# Mutating a minibinder against a DUF721 protein

The target is a DUF721 domain-containing protein from unclassified Gammaproteobacteria.

Target sequence: MIMKKISSFIPKHLAKKSLLIGKFESYINQNFPKEIISEINVINISGSTLILGCKKSSFATLMRFEKDKYIHILKKNDFLDIDDIKIIVNT

Starting binder, the first parent sequence: PSIKEAREAKAAFKRESQELINGKYSEKEKRFRIKELVLAALAFSKKSELKRIKRVARKALRSGSSKMFKKNINKLLDLANSIVNRFIKEKSQ

This is the structural model for those sequences.
Amino acid sequence: MIMKKISSFIPKHLAKKSLLIGKFESYINQNFPKEIISEINVINISGSTLILGCKKSSFATLMRFEKDKYIHILKKNDFLDIDDIKIIVNT
Amino acid sequence: PSIKEAREAKAAFKRESQELINGKYSEKEKRFRIKELVLAALAFSKKSELKRIKRVARKALRSGSSKMFKKNINKLLDLANSIVNRFIKEKSQ
């Protein structure tokens, strides 16, 4: 009996984006401060902008204040091409 | 996509939904799996169906209890199945 994984039905262009989002999630989990990792998730990538979700508006404000720090960490990875972060409060 | 692939996708949607409901996954794992289910359903969808399936998926992710999560995952499955059933009907005409 052949059981196909759900990912096998994803259109190829959308699968590439989903894989890229996963690479960002993995990199963030390894390189961002531990206190931040549990509060955020990658929502999307739009052009060169990484879109992050955050449950708490106070945390979002803190992250926006330190945006350049997080962009610097992300740019250390030669394969993750972004130049800005957008933070959305997603409650 | 073919009618055969659509039928296989429905079986995969059912399995994934059951795993989401019965499994003990982190919030991040749930988000990833729900996103994959939506993307797979989009292979069979029309533009007019995109807003609704994304809205239902967001409701599932915002569920505050396991009972509400189960309810919303079942709604997502019903919608994904309805999209695929419409696809099969149109393709067979």

All structures and binding effects here are computed predictions, not measurements.

## Variant 1

The binder's Phe13 rests against target Ile6, and its Arg31 against target Asn41. Does mutating phenylalanine 13 to isoleucine and arginine 31 to serine make a better or worse predicted binder?

A far worse one, with no reliably modelled complex. Both side chains shrink and may no longer reach their partners, though either mutation could be responsible.

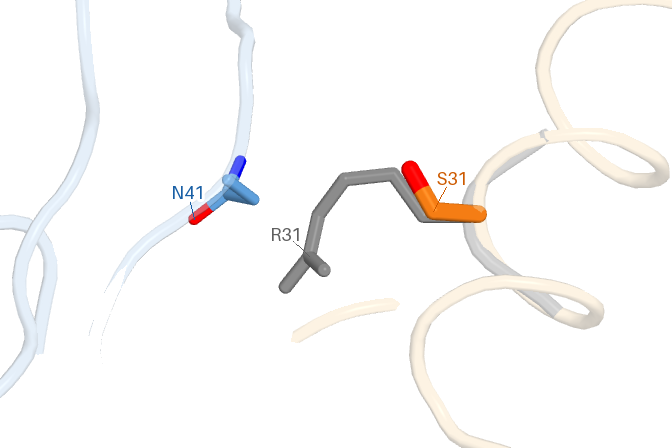
Arginine 31 to serine, overlaid on the parent pose near target Asn41, with the old side chain gray, the new orange and target residues blue. The close-ups each come from a single predicted structure, whose polar contacts are dashed; a bond that most other predictions lack is treated as absent in the text.

## Variant 2

Binder Glu8 contacts target Phe9 and forms a salt bridge with target Lys4, while binder Leu42 grazes target Leu14. Does changing glutamate 8 to lysine and leucine 42 to glutamate improve predicted binding, or is it a liability?

It is a severe predicted liability, leaving the binder's placement uncertain. Lysine may repel target Lys4, and glutamate may suit the neighboring leucine poorly.

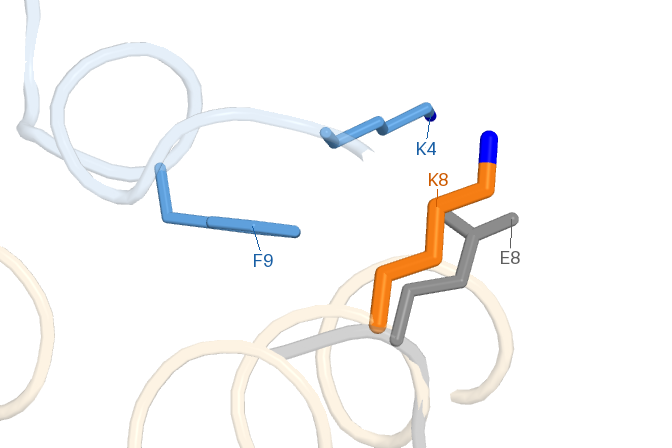
Glutamate 8 to lysine, overlaid on the parent pose near target Lys4 and Phe9.

## Variant 3

Binder Ala12 lies against target Ile6 and Phe9, and binder Glu36 against target Ile6 and Ile10. If the binder carried alanine 12 to phenylalanine and glutamate 36 to arginine, would modelled binding get stronger?

No, it is predicted to weaken sharply, and no dependable pose emerges. Either larger side chain could crowd this hydrophobic patch.

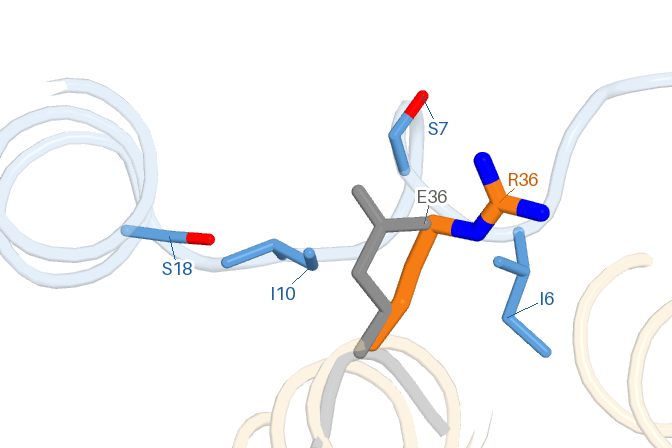
Glutamate 36 to arginine, overlaid on the parent pose near target Ile6, Ser7, Ile10 and Ser18.

## Variant 4

Asn85 and Glu90, in the binder's fourth helix, make no lasting target contact. Is asparagine 85 to aspartate with glutamate 90 to glutamine better, worse or a tie?

A predicted tie, so the parent sequence stays. The new residues also lie away from the target, which probably explains the indifference.

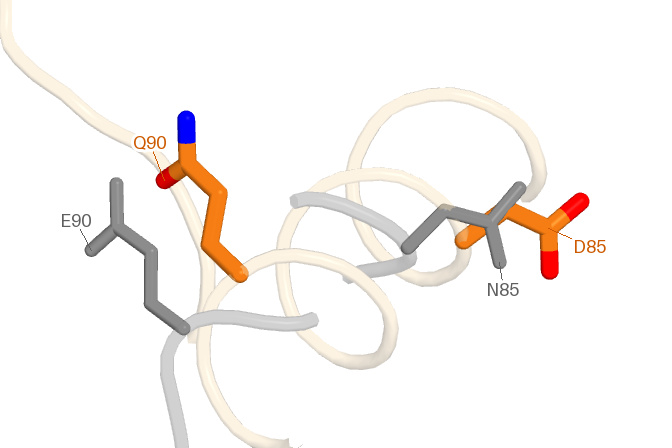
Asparagine 85 to aspartate and glutamate 90 to glutamine, with no target residue close enough to draw.

## Variant 5

In the binder, Glu5 brushes target Phe9, Lys35 hydrogen-bonds to the backbone of target Ile43, and Glu36 meets target Ile6 and Ile10. Could glutamate 5 to lysine, lysine 35 to asparagine and glutamate 36 to isoleucine cost the binder some grip?

Yes, the predicted grip loosens, and the bound arrangement is uncertain. Asparagine may be too short to reach the target backbone, but the other mutations could matter too.

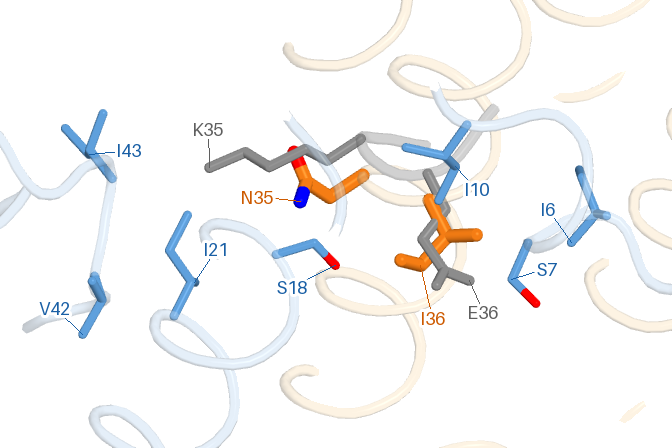
Glutamate 36 to isoleucine and lysine 35 to asparagine, with target residues including Ile6, Ile10 and Ile43.

## Variant 6

On the binder's second helix, Arg31 touches target Asn41 and Lys35 bonds to the backbone of target Ile43. How do arginine 31 to tyrosine and lysine 35 to arginine affect affinity?

Predicted affinity increases, and this becomes the parent sequence. Tyr31 contacts both Asn41 and Ile43 of the target, while Arg35 skims target Lys17, Ser18, Ile21 and Ile43. Binder Phe32 gains contact with target Gly22, although binder Lys28 and Arg62 lose target Asn29 and Thr91, respectively. The aromatic ring plausibly covers the target's strand better, but neither mutation is tested alone.

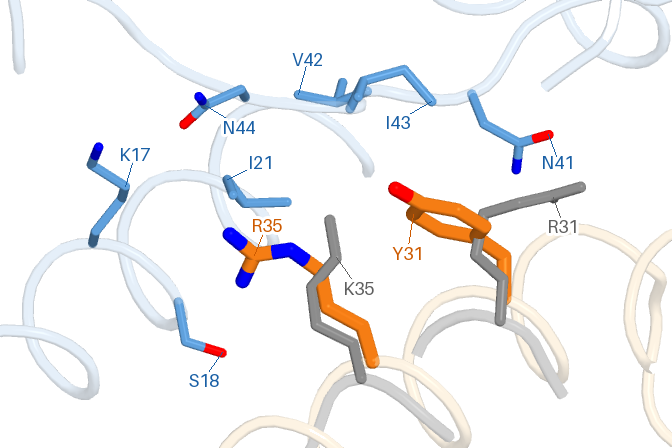
Arginine 31 to tyrosine and lysine 35 to arginine, with target residues including Ile21, Asn41 and Ile43.

## Variant 7

Binder Glu16 just reaches target Ile6, and binder Leu61 grazes target Lys55. Do glutamate 16 to lysine and leucine 61 to tyrosine make a better or worse binder?

A much worse one in the prediction, with no trustworthy placement. Such faint original contacts do not explain so large a loss.

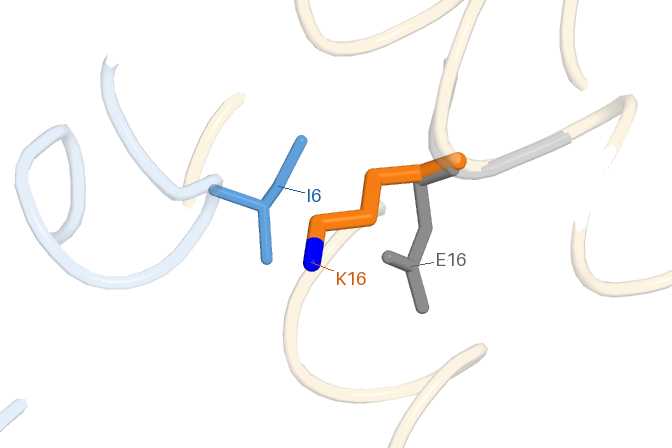
Glutamate 16 to lysine, overlaid on the parent pose near target Ile6.

## Variant 8

The binder's Leu37 and Leu61 only brush target Ile6 and Lys55, respectively. Does leucine 37 to phenylalanine with leucine 61 to arginine improve binding, or is it a liability?

It improves predicted binding, and both mutations join the parent sequence. Phe37 settles against target Ile6, while Arg61 lightly touches target Thr91. The larger ring may fill a gap that leucine leaves, though the arginine could also contribute.

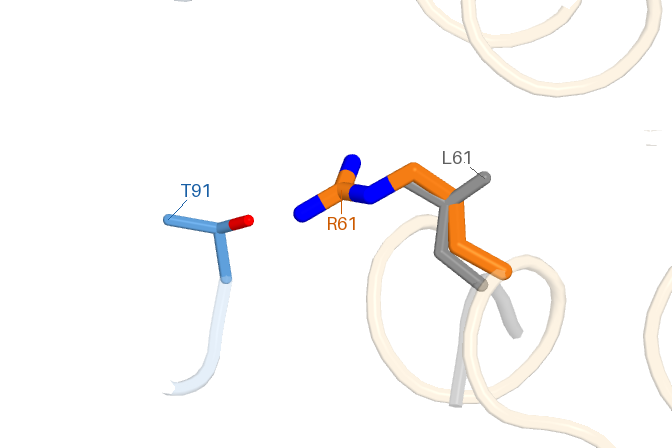
Leucine 61 to arginine, near target Thr91.

## Variant 9

Binder Ala12 sits against target Phe9, and binder Ala43 against target Pro11. With alanine 12 to glutamate and alanine 43 to valine, would binding get stronger?

No, computed binding weakens greatly. Glu12 touches target Lys4 and Phe9, and Val43 keeps the proline contact. Binder Arg35 and Glu36 gain hydrogen bonds to target Ser18, but binder Ala40 leaves target Phe9, and binder Arg35 and Arg58 lose their bonds to the target backbone at Ile43 and Asn90. Added bulk at these close approaches may shift the binder.

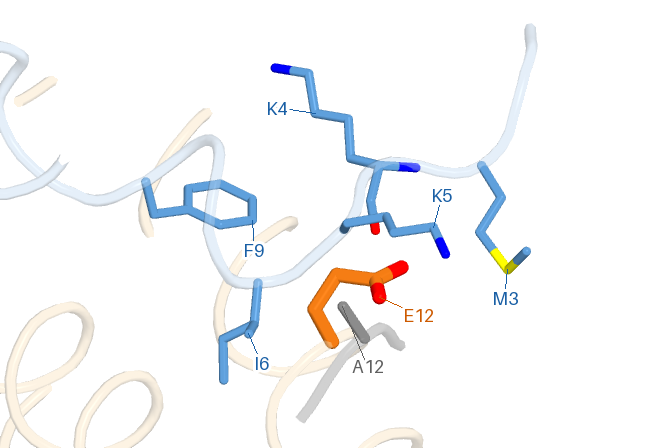
Alanine 12 to glutamate, with target residues including Lys4, Ile6 and Phe9.

## Variant 10

Binder Arg15 contacts target Met3 and bonds to the backbone of target Lys4. Binder Tyr31 covers target Asn41 and Ile43, and binder Ala40 meets target Ile6 and Phe9. Is arginine 15 to isoleucine with tyrosine 31 to tryptophan and alanine 40 to aspartate better, worse or a tie?

Far worse, by prediction, with no credible complex. Aspartate is a likely suspect because burying a charge among hydrophobic residues is costly, but its effect is not isolated.

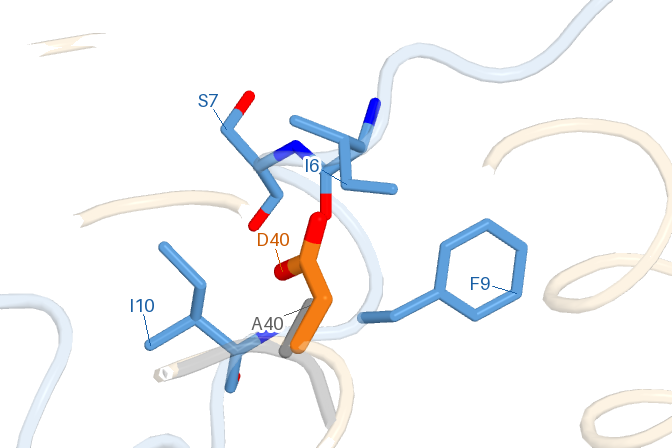
Alanine 40 to aspartate, overlaid on the parent pose near target Ile6, Ser7, Phe9 and Ile10.

## Variant 11

Binder Lys10 has no stable target partner, binder Tyr31 lies on target Asn41 and Ile43, and binder Ala43 meets target Pro11. Could lysine 10 to glutamate, tyrosine 31 to arginine and alanine 43 to glutamate cost some grip?

Yes, the modelled grip loosens drastically, and no clear pose remains. The starting binder accommodates Arg31, so suspicion falls more on the larger, charged residue facing the proline.

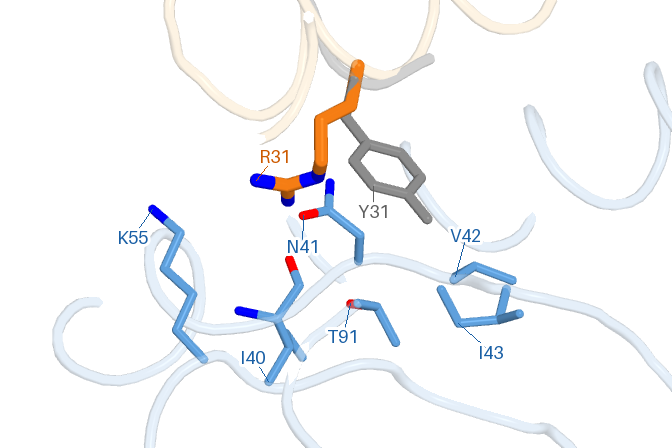
Tyrosine 31 to arginine, overlaid on the parent pose with target residues including Asn41 and Ile43.

## Variant 12

Binder Glu16 leans on target Ile6, and binder Arg61 grazes target Thr91. What do glutamate 16 to aspartate and arginine 61 to methionine do to affinity?

Computed affinity decreases. Asp16 still touches target Ile6, but Met61 finds no lasting partner. Binder Tyr31 also loses target Ile43, and binder Arg58 its bond to the backbone of target Asn90. A looser hold near the target's C-terminus may contribute.

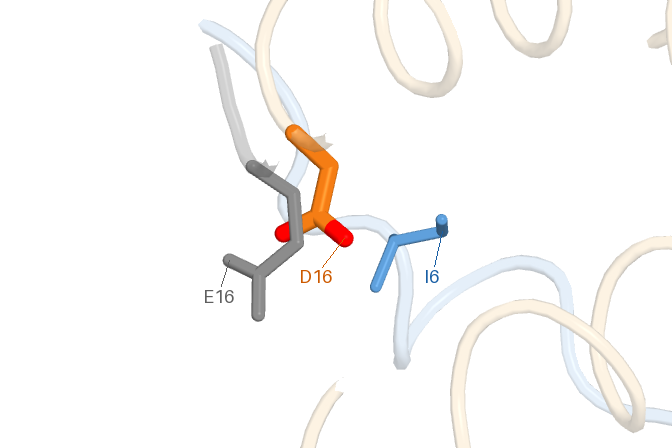
Glutamate 16 to aspartate, near target Ile6.

## Variant 13

Binder Arg15 engages target Met3 and the Lys4 backbone, binder Ala40 abuts target Ile6 and Phe9, and binder Arg61 brushes target Thr91. Do arginine 15 to leucine, alanine 40 to leucine and arginine 61 to serine make a better or worse binder?

A far worse predicted binder, which cannot be placed reliably. Leucine suits a hydrophobic patch chemically, so position 40 may simply lack room, although the other mutations cloud that inference.

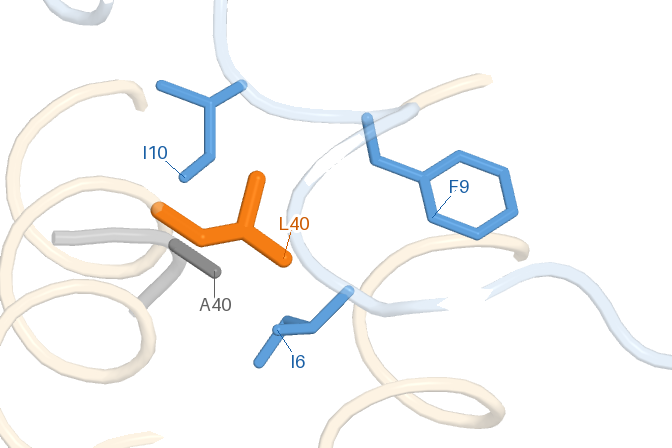
Alanine 40 to leucine, near target Ile6, Phe9 and Ile10.

## Variant 14

Binder Tyr31 contacts target Asn41 and Ile43, and binder Leu39 contacts target Ile10. Does tyrosine 31 to arginine with leucine 39 to glycine improve binding, or is it a liability?

Neither; it is predicted to be neutral, and the parent sequence stays. Arg31 retains target Asn41, and Gly39 skims target Ile10, Pro11 and Leu14. Binder Arg35 gains target Ile21, while binder Phe32 and Arg58 lose target Gly22 and Asn90. The contacts do not readily explain the tie.

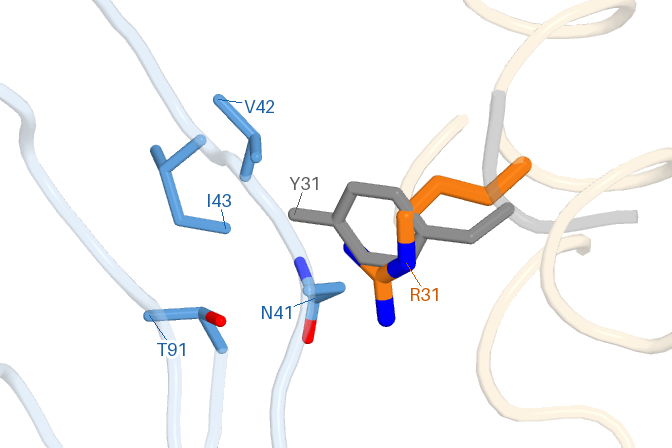
Tyrosine 31 to arginine, near target Asn41, Val42, Ile43 and Thr91.

## Variant 15

Binder Glu8 touches target Phe9 and pairs with target Lys4, binder Arg15 engages target Met3 and the Lys4 backbone, and binder Leu39 meets target Ile10. With glutamate 8 to glutamine, arginine 15 to isoleucine and leucine 39 to phenylalanine, would binding get stronger?

Yes, predicted binding strengthens, and all three mutations enter the parent sequence. Gln8 and Ile15 preserve the packing but give up the salt bridge and backbone bond. Phe39 spans target Ile10, Leu14 and Ser18. Binder Arg35, Leu42 and Phe44 gain target Ile21, Leu14 and Phe9, respectively, while the contact with target Gly22 and bonds to the target's Ile43 and Asn90 backbones disappear. Broader hydrophobic contact plausibly outweighs the lost polar interactions.

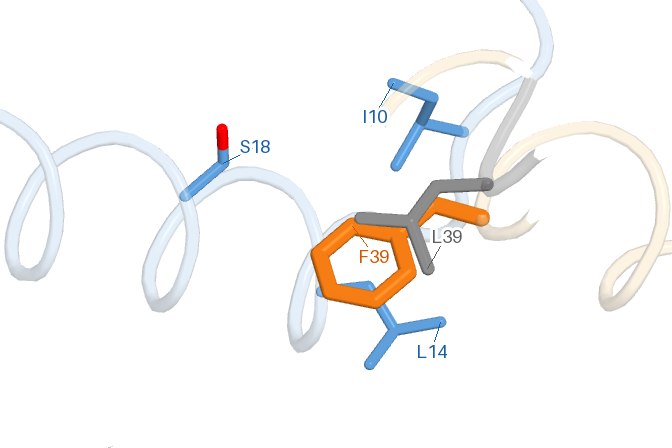
Leucine 39 to phenylalanine, near target Ile10, Leu14 and Ser18.

## Variant 16

Binder Lys28 rests on target Ile37 and bonds to the target backbone there and at Ile40. Binder Phe39 covers target Ile10, Leu14 and Ser18. Is lysine 28 to valine with phenylalanine 39 to glutamate better, worse or a tie?

Much worse, as modelled, with no dependable pose. Valine's side chain cannot donate hydrogen bonds, and glutamate brings charge to a largely hydrophobic surface, so either could be responsible.

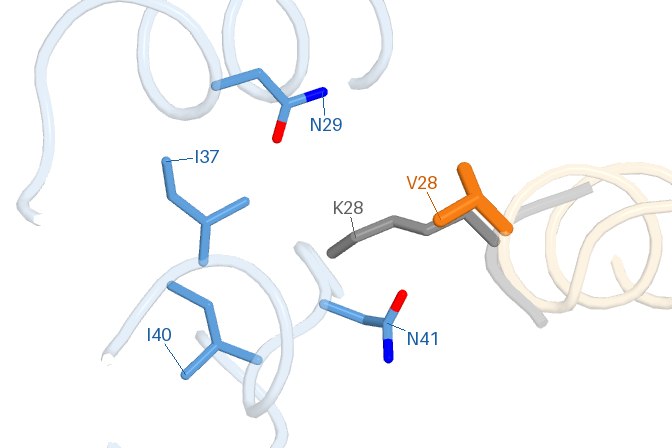
Lysine 28 to valine, overlaid on the parent pose near target Asn29, Ile37, Ile40 and Asn41.

## Variant 17

Binder Ala12 nestles against target Ile6 and Phe9, and binder Arg62 touches target Asn90. Could alanine 12 to methionine and arginine 62 to histidine cost some grip?

Yes, the predicted grip loosens greatly, leaving the complex uncertain. Crowding at position 12 would fit the phenylalanine and glutamate results, though losing Arg62 may also matter.

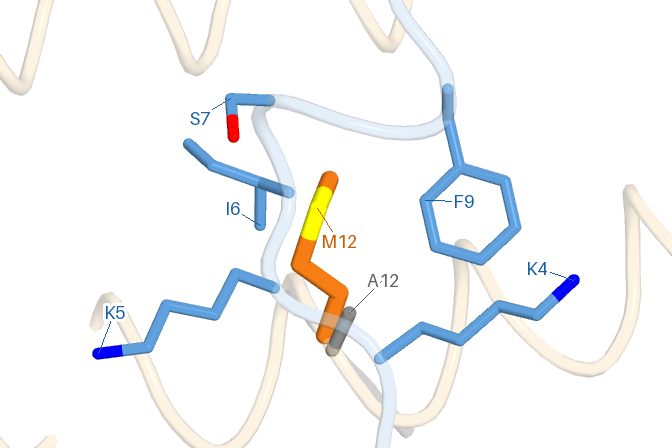
Alanine 12 to methionine, overlaid on the parent pose with target residues including Ile6 and Phe9.

## What this target wants

Variant 15 is the best design overall, predicted to bind far better than the start. It carries Gln8, Ile15, Tyr31, Arg35, Phe37, Phe39 and Arg61.

Final sequence: PSIKEARQAKAAFKIESQELINGKYSEKEKYFRIREFVFAALAFSKKSELKRIKRVARKARRSGSSKMFKKNINKLLDLANSIVNRFIKEKSQ

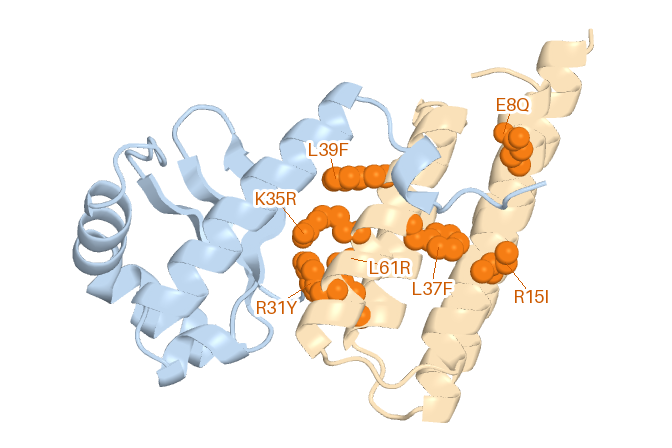
The final complex, with the target pale blue, the binder pale orange and side chains that differ from the start as orange spheres.

The predictions favor hydrophobic coverage of the target's Met3, Ile6, Phe9, Ile10 and Leu14, supplied by binder phenylalanines at 13, 37, 39 and 44, with Ile15 and Leu42. Among these, they favor alanine at binder positions 12, 40 and 43. Every variant that enlarges one fares far worse, though always alongside other mutations.

Around the target's strand, the favored design uses long, positive hydrogen-bond donors. Binder Lys28 reaches the target backbone at Ile37 and Ile40, and binder Arg35 reaches it at Val42 while pairing with target Glu25. Binder Tyr31 covers the strand, though it appears replaceable. Binder Glu27 pairs with target Lys55, and binder Arg61 and Arg62 meet target Thr91 and Asn90.

The predictions argue against crowding the alanine sites, adding charge against the hydrophobic patch, or shortening the donors at 28 and 35.